# Nanobody mutations against a Nocardioides DUF5655 protein

This site on the DUF5655 domain-containing protein from Nocardioides poses a mixed chemical problem. Nonpolar side chains on a helix and a neighbouring strand lie among acidic and basic residues, so a binder has to cover the greasy surface while accommodating the charges around it. All structures and binding effects described here come from computation, and none has been measured.

Target sequence: MTGSVDEFFDGDPTARQIHDRLVGEFTAVEGVVVHVSRSQVAYRLGRTFAIEWRPGRYLRSEVPLVLSLPLRQRLESTRFKQVVQVARGTWMHHLELRSAAEVDDEVRRWIRLARGQAQEPRT

Starting nanobody: QVQLQESGGGLVQPGGSLRLSCAASGSISNIELTGWYRQPPGKQREWVATIFRSGTLNYADSVKGRFAISRDNAKNTVYLQMNDLKPEDTAVYYCNALKGGRISWGQGTQVTVSS

Here is the predicted structure of the unmutated complex.
């Protein structure tokens, strides 16, 4: 049974510490809705702008947490494990995070960019 | 629904202290986290501190060591103790709470740090 952010990170203190550094940016503006499923935590402003997930639940992986950011453009950074076009005008950026220290100003800027784009009107 | 009301703001000299309160009412069971944010004049709202239901605390680097977040469960109130206040701390301070995938916000309380 999965119903809360707290329960999603139970038993994984490294993933929890990373999440604790991220959540302030996710929830800084009016209207954000948080959806927790067994597989992920999704943050929405109409559209999803950030997804947290734990690869060890699906793969044999030592990566504590992945942050996935849908953006209207493809960002150029070696920090992304993978960047995939998932729809016309939408690029999914997968960032592996291994420690709370990796949540720096650059990551915060990327979150703010994704959050801002989720608020933009569609044409 | 969670209803939130901030209080405790005011005018204080640099180096002074204030304690802000975030009182919760309404449907308050199972609040997962409560956060403090601030909006300086002419700037975007920025994160300050979070207290989780577990009691875990987290702070923005700019306030670490000067601010302390705490909770009184009997009063359904979260506090922000602000010490060694600086002019840069001048802002409207807001609290929010996450429950059931929804975030509720208070109306804000003004803090002004000026000589």
């Amino acid at each position: 049974m999965t119903g809360s952010v707290d329960e999603f990170f139970d038993g994984d203190p490294t993933a929890r510490q990373i999440h604790d550094r991220l959540v302030g940016e996710f929830t800084a503006v009016e209207g954000v809705v948080v959806h927790v499923s067994r597989s992920q935590v999704a943050y929405r402003l109409g559209r999803t702008f950030a997804i947290e997930w734990r690869p060890g639940r699906y793969l044999r992986s030592e990566v504590p947490l992945v942050l996935s950011l849908p953006l209207r453009q493809r960002l150029e950074s070696t920090r992304f494990k993978q960047v995939v076009q998932v729809a016309r005008g939408t690029w999914m950026h997968h960032l592996e995070l291994r420690s709370a220290a990796e949540v720096d100003d650059e990551v915060r800027r990327w979150i703010r960019l994704a959050r801002g784009q989720a608020q933009e009107p569609r044409t | 629904q969670v209803q939130l009301q901030e209080s405790g703001g005011g005018l204080v000299q640099p180096g002074g202290s204030l304690r802000l309160s975030c009182a919760a009412s309404g449907s308050i069971s199972n609040i997962e986290l409560t956060g403090w944010y601030r909006q300086p004049p002419g700037k975007q709202r920025e994160w300050v501190a979070t207290i989780f239901r577990s009691g875990t605390l987290n702070y923005a680097d700019s306030v670490k060591g000067r601010f302390a977040i705490s909770r009184d469960n009997a009063k359904n109130t979260v506090y922000l103790q602000m010490n060694d206040l600086k002019p840069e701390d001048t802002a409207v301070y807001y609290c929010n709470a996450l429950k059931g995938g929804r975030i509720s916000w208070g109306q804000g309380t003004q803090v002004t740090v000026s000589s």

Residues are numbered sequentially along each chain, without an antibody numbering scheme. Each trial mutates the baseline, meaning the best design so far, and is compared with it.

## Trial 1: F52Y+G101F

F52Y+G101F is predicted to bind more weakly. In the baseline, Phe52 of CDR2 rests against target Asp20 and Val23, while Gly101 of CDR3 forms a backbone-to-backbone hydrogen bond with target Val34. The variant has no reliable pose. A bulky side chain might disturb that backbone pairing, but the added hydroxyl at 52 could also matter.

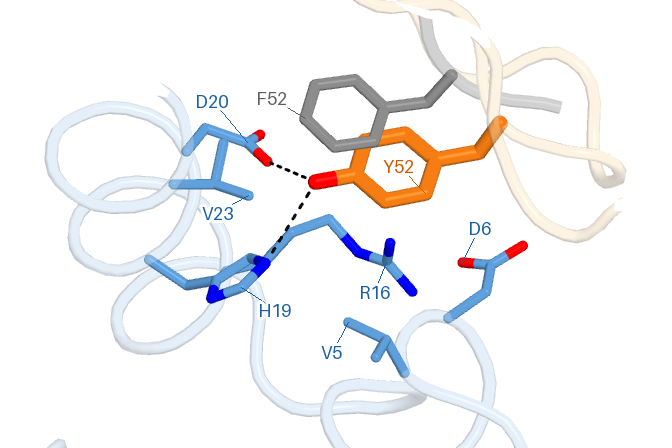
F52Y near target Asp20 and Val23, with the old side chain gray, the new one orange and target residues blue. Throughout, dashed lines are the polar contacts of just the one model drawn; a bond that most other predictions lack is treated as absent in the text.

## Trial 2: E32S+F52D

With E32S+F52D, predicted binding is much weaker. Glu32 in CDR1 touches target Ser4 and hydrogen-bonds to the backbone of target Val5. The new placement is uncertain, but serine may be too short to do the same, and Asp52 would bring a negative charge toward target Asp20.

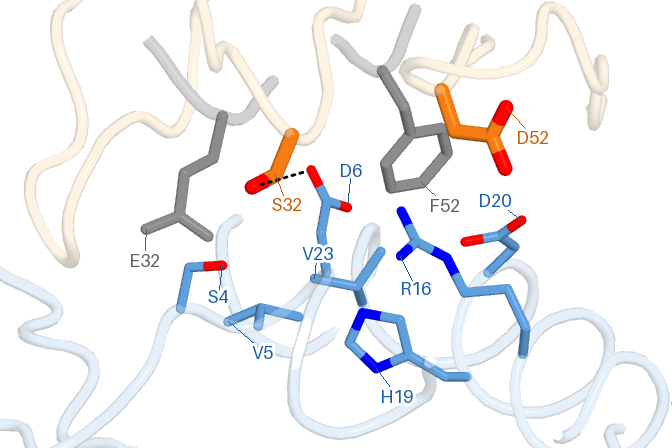
E32S and F52D with target Ser4, Val5, Asp20 and Val23.

## Trial 3: L98P+G101L

L98P+G101L is predicted to bind far more weakly. Both CDR3 positions meet target Val34, Leu98 through its side chain and Gly101 through its backbone. No dependable pose emerges. Introducing proline and removing glycine both restrict the backbone, which may distort this loop.

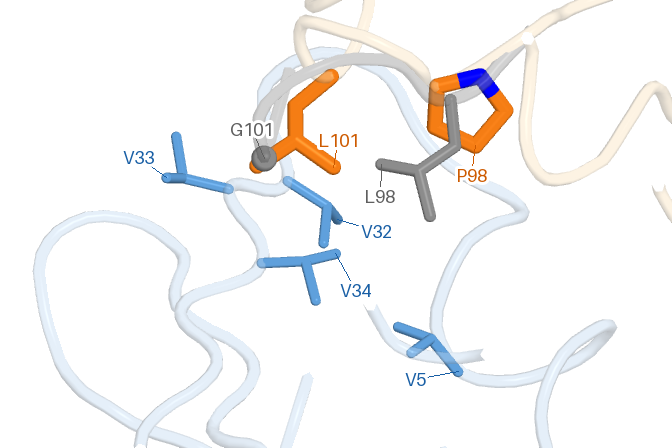
L98P and G101L, laid onto the earlier design's pose, near target Val32, Val33 and Val34.

## Trial 4: R53Y+T56I

The prediction for R53Y+T56I is much weaker binding, with no settled pose. In the baseline's CDR2, Arg53 only grazes target Ser4, and Thr56 only grazes target Asp20. Both replacements are more hydrophobic, but such faint contacts do not explain the loss.

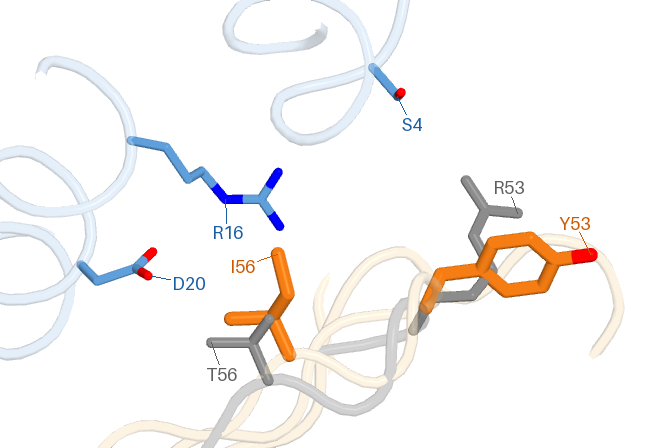
R53Y and T56I with target Ser4, Arg16 and Asp20.

## Trial 5: N58Q+L98W

N58Q+L98W is expected to bind far more weakly. Asn58 in CDR2 lies against target Asp20 and hydrogen-bonds to its backbone. Glutamine moves the amide one carbon farther out, while tryptophan needs much more room than leucine beside target Val34. Either could spoil the fit, though the pose is too uncertain to tell.

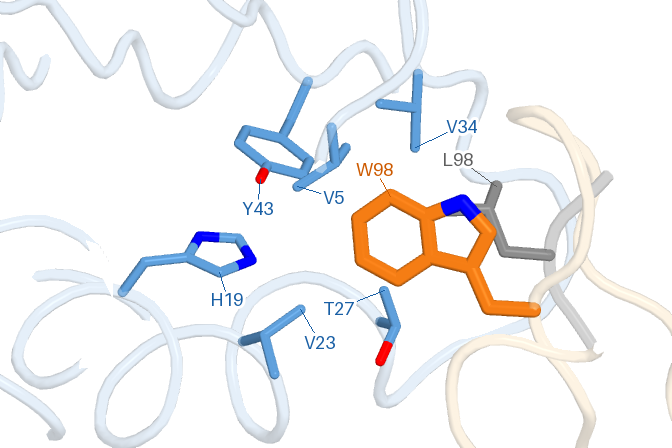
L98W among target Val5, Val23, Thr27 and Val34.

## Trial 6: N58Q+L98I

For N58Q+L98I, predicted binding is also much weaker, and the pose is unresolved. Isoleucine keeps leucine's size and hydrophobicity, so tryptophan's bulk cannot account for both results. The shared Gln58 is a suspect, although isoleucine's different branching could also fit poorly against target Val34.

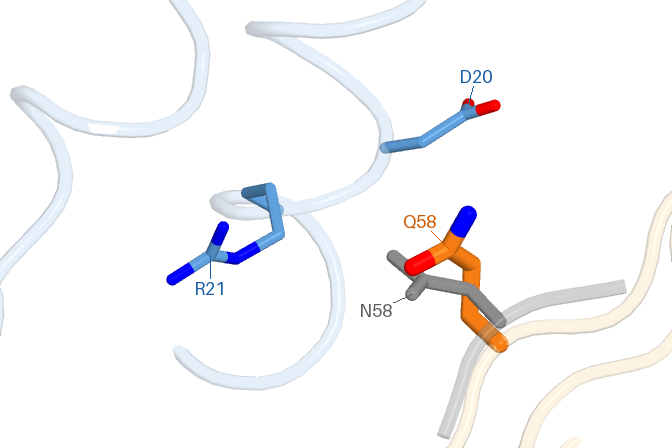
N58Q beside target Asp20 and Arg21.

## Trial 7: R53K

R53K is predicted to bind more weakly, without a trustworthy pose. Lysine keeps the positive charge, suggesting that arginine's shape or hydrogen bonding matters here. The marginal contact of Arg53 with target Ser4 does not reveal how.

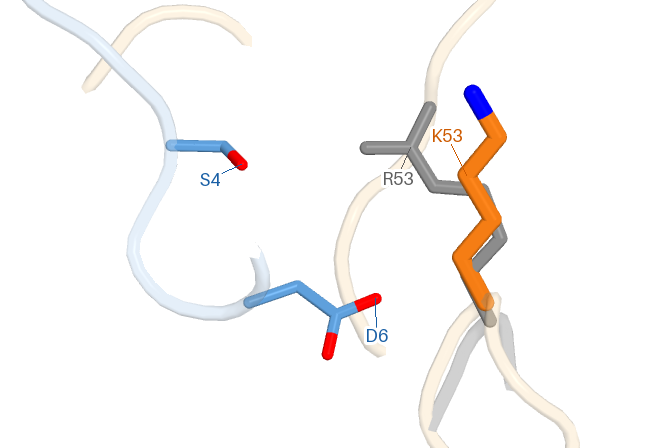
R53K near target Ser4 and Asp6.

## Trial 8: F52D+L98R

Much weaker binding is predicted for F52D+L98R. Charged residues replace the binder's nonpolar contacts with target Val23 and Val34, and the variant cannot be placed reliably. Burying charge against valine is usually costly, but neither mutation is tested alone.

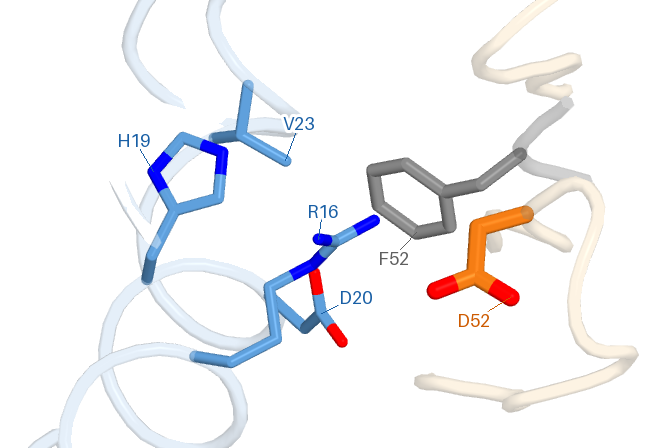
F52D with target Arg16, His19, Asp20 and Val23.

## Trial 9: N96T

N96T alone is predicted to bind far more weakly. Asn96 in CDR3 hydrogen-bonds to the backbone of target Thr27. Threonine's hydroxyl sits closer to its own main chain and may fall short, although there is no firm pose to check this against.

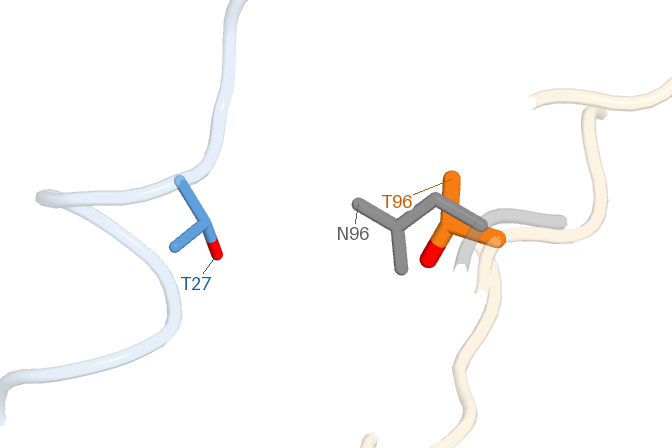
N96T beside target Thr27.

## Trial 10: F52K

F52K is predicted to bind more tightly and becomes the baseline. Lys52 gives up the phenyl ring's contact with target Val23, stays against target Asp20, and forms salt bridges with both Asp20 and target Asp6. These appear to outweigh the nearby positive charge of target Arg16 and the loss of binder Asn58's hydrogen bond to the Asp20 backbone.

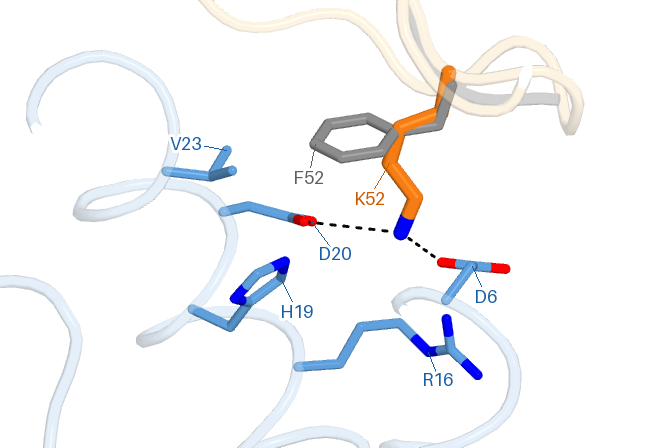
F52K among target Asp6, Arg16, Asp20 and Val23.

## Trial 11: N58R

N58R makes predicted binding much weaker. Asn58 now simply rests against target Asp20. Arginine could in principle pair with that acid, but no reliable pose results. It may be too long, or be repelled by target Arg21.

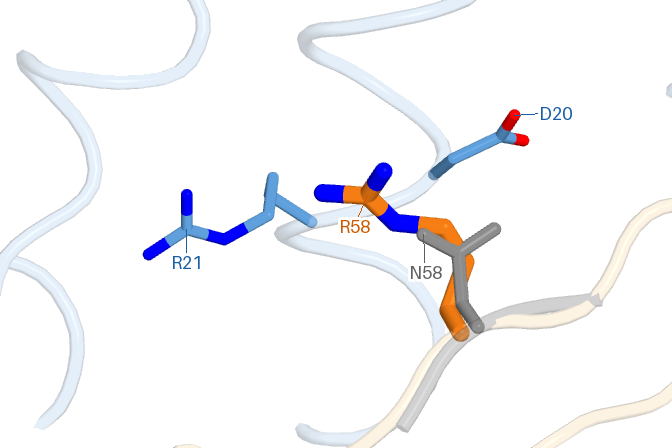
N58R next to target Asp20 and Arg21.

## Trial 12: E32L+K52H

E32L+K52H is predicted to bind far more weakly, and its placement is unclear. Leucine's side chain cannot reproduce Glu32's hydrogen bond to the target Val5 backbone. Histidine, shorter and mostly neutral, is unlikely to keep Lys52's salt bridges with target Asp6 and Asp20. Either loss could contribute.

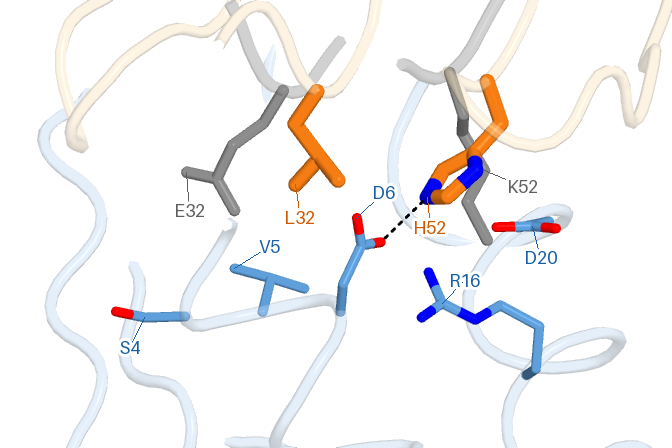
E32L and K52H with target Ser4, Val5, Asp6 and Asp20.

## Trial 13: R102I

With R102I, the nanobody is predicted to bind more weakly. This CDR3 position only brushes target Val33, whether it holds arginine or isoleucine, so the hydrophobic replacement gains little packing. Framework Tyr37 picks up a contact with target Gly24. The contacts leave the decline unexplained.

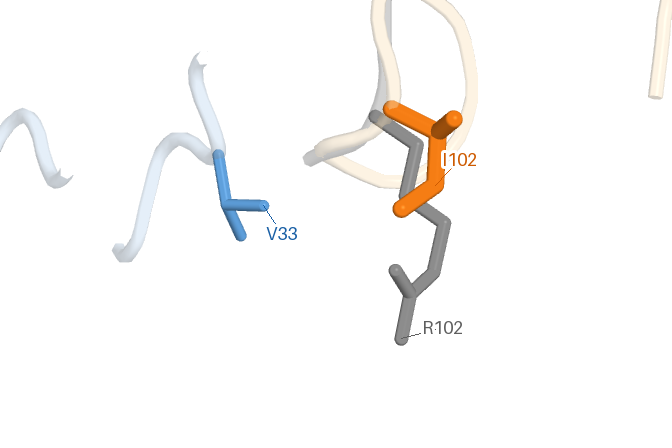
R102I beside target Val33.

## Trial 14: L33F+N58V

L33F+N58V is predicted to bind much more tightly, and both mutations join Lys52 in the baseline. Phe33 in CDR1 lies against target Val23 as leucine does, and Val58 keeps the contact with target Asp20. Binder Tyr37 also gains contact with target Gly24, though the same happens in trial 13 without a net benefit. The broader ring may cover Val23 better, and compact valine may suit a position whose hydrogen bond is already gone. Their contributions cannot be separated.

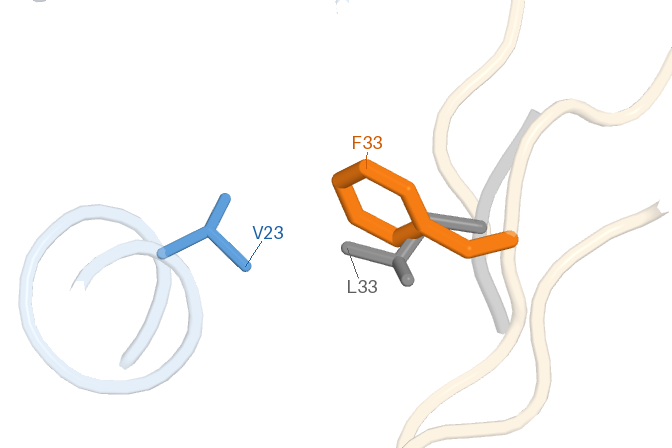
L33F beside target Val23.

## Trial 15: F33M+R102D

Predicted binding becomes far weaker with F33M+R102D. Met33 keeps the contact with target Val23 and reaches target Val5 too, while Asp102, like arginine, scarcely meets target Val33. Reaching more residues evidently does not ensure a better design. Losing the rigid ring or reversing the charge could be responsible.

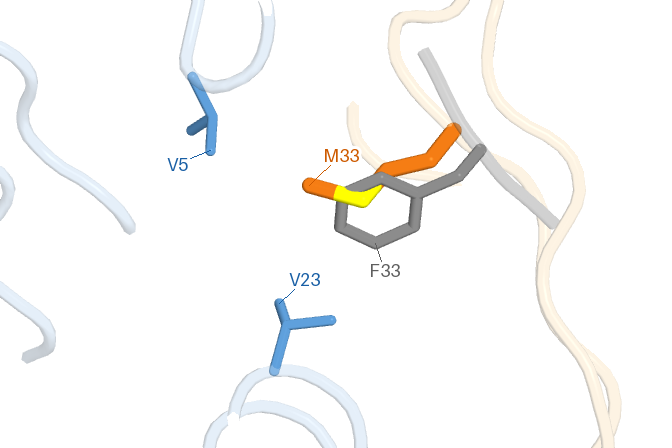
F33M with target Val5 and Val23.

## Trial 16: K52F+S54D

K52F+S54D is predicted to bind more tightly and is carried forward as the baseline. Restoring Phe52 trades the salt bridges with target Asp6 and Asp20 for packing against Asp20 and Val23, and removes a positive charge near target Arg16. Also in CDR2, Ser54 has no consistent target contact, whereas Asp54 forms a salt bridge with Arg16. The pair plausibly turns that arginine from a liability into a partner, but Asp54 is not tested alone.

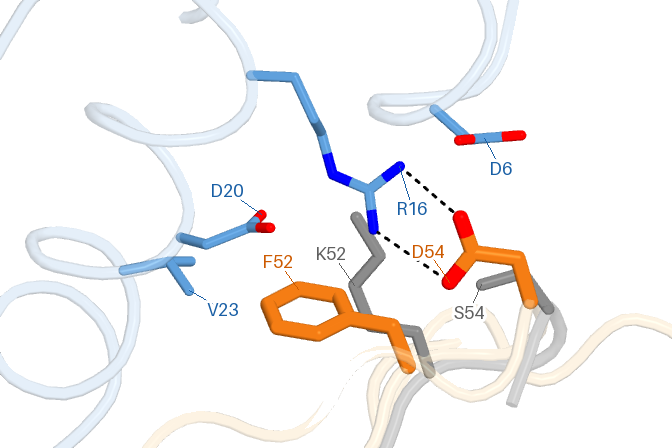
K52F and S54D with target Asp6, Arg16, Asp20 and Val23.

## Trial 17: N96S

N96S is predicted to bind much more weakly. Ser96 loses the hydrogen bond to the target Thr27 backbone and finds no lasting contact. Binder Tyr37 gains a bond to that backbone, but binder Glu32 loses one to the target Asp6 backbone, and the backbone of binder Tyr59 loses one to target Arg21. Together with N96T, this suggests that a short hydroxyl side chain cannot stand in for asparagine's amide.

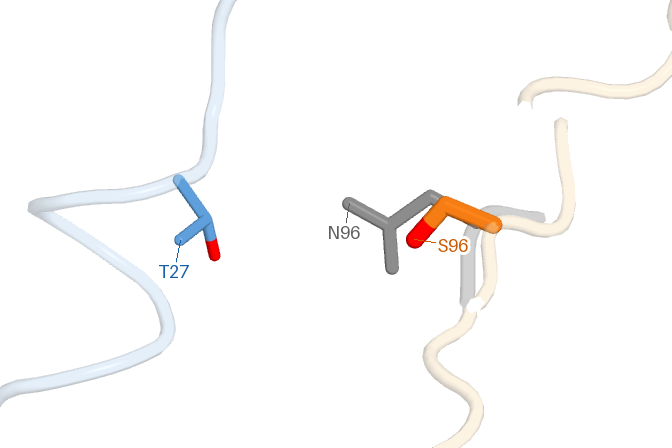
N96S beside target Thr27.

## The best design

The design from trial 16 is the best overall. It differs from the start by L33F+S54D+N58V, has a confidently modelled interface, and is predicted to bind much more tightly than the starting nanobody.

Final nanobody: QVQLQESGGGLVQPGGSLRLSCAASGSISNIEFTGWYRQPPGKQREWVATIFRDGTLVYADSVKGRFAISRDNAKNTVYLQMNDLKPEDTAVYYCNALKGGRISWGQGTQVTVSS

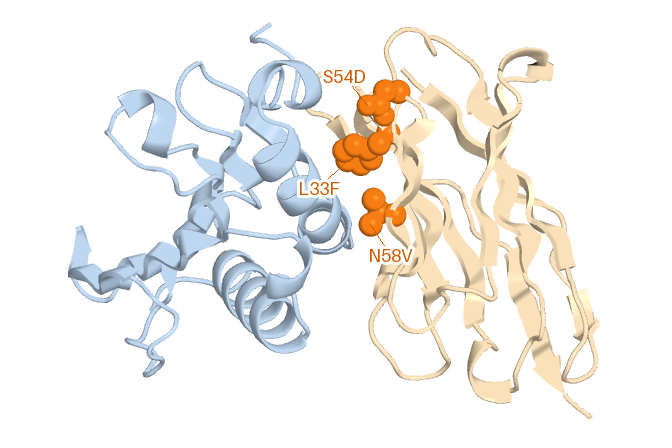
The final complex, with the target pale blue, the binder pale orange and side chains that differ from the start as orange spheres.

## What the target wants from a binder

The predictions favor nonpolar cover along the target helix: Phe33 and Phe52 on target Val23, and a compact Val58 against target Asp20 and Arg21. Framework Tyr37, Trp47 and Trp105 extend that cover over target Gly24 and Thr27 through Glu30. In CDR3, Leu98 and Gly101 meet target Val34, and Ile103 meets target Thr27.

The favored polar residues have specific partners. Binder Asn96, the best supported by single mutations, bonds to the target Thr27 backbone, and binder Glu32 to the backbone of target Val5 and Asp6. Binder Asp54, Asp61 and Arg45 pair with target Arg16, Arg21 and Glu30, respectively. Position 52 also accepts lysine, which pairs with the target's aspartates, though the best design combines Phe52 with Asp54.

The predictions argue against shortening Asn96, placing arginine at 58, or replacing Arg53 or Arg102 just because their contacts look slight. On weaker evidence from paired mutations, they also disfavor aspartate at 52, glutamine at 58, and the replacements tried at Glu32, Leu98 and Gly101.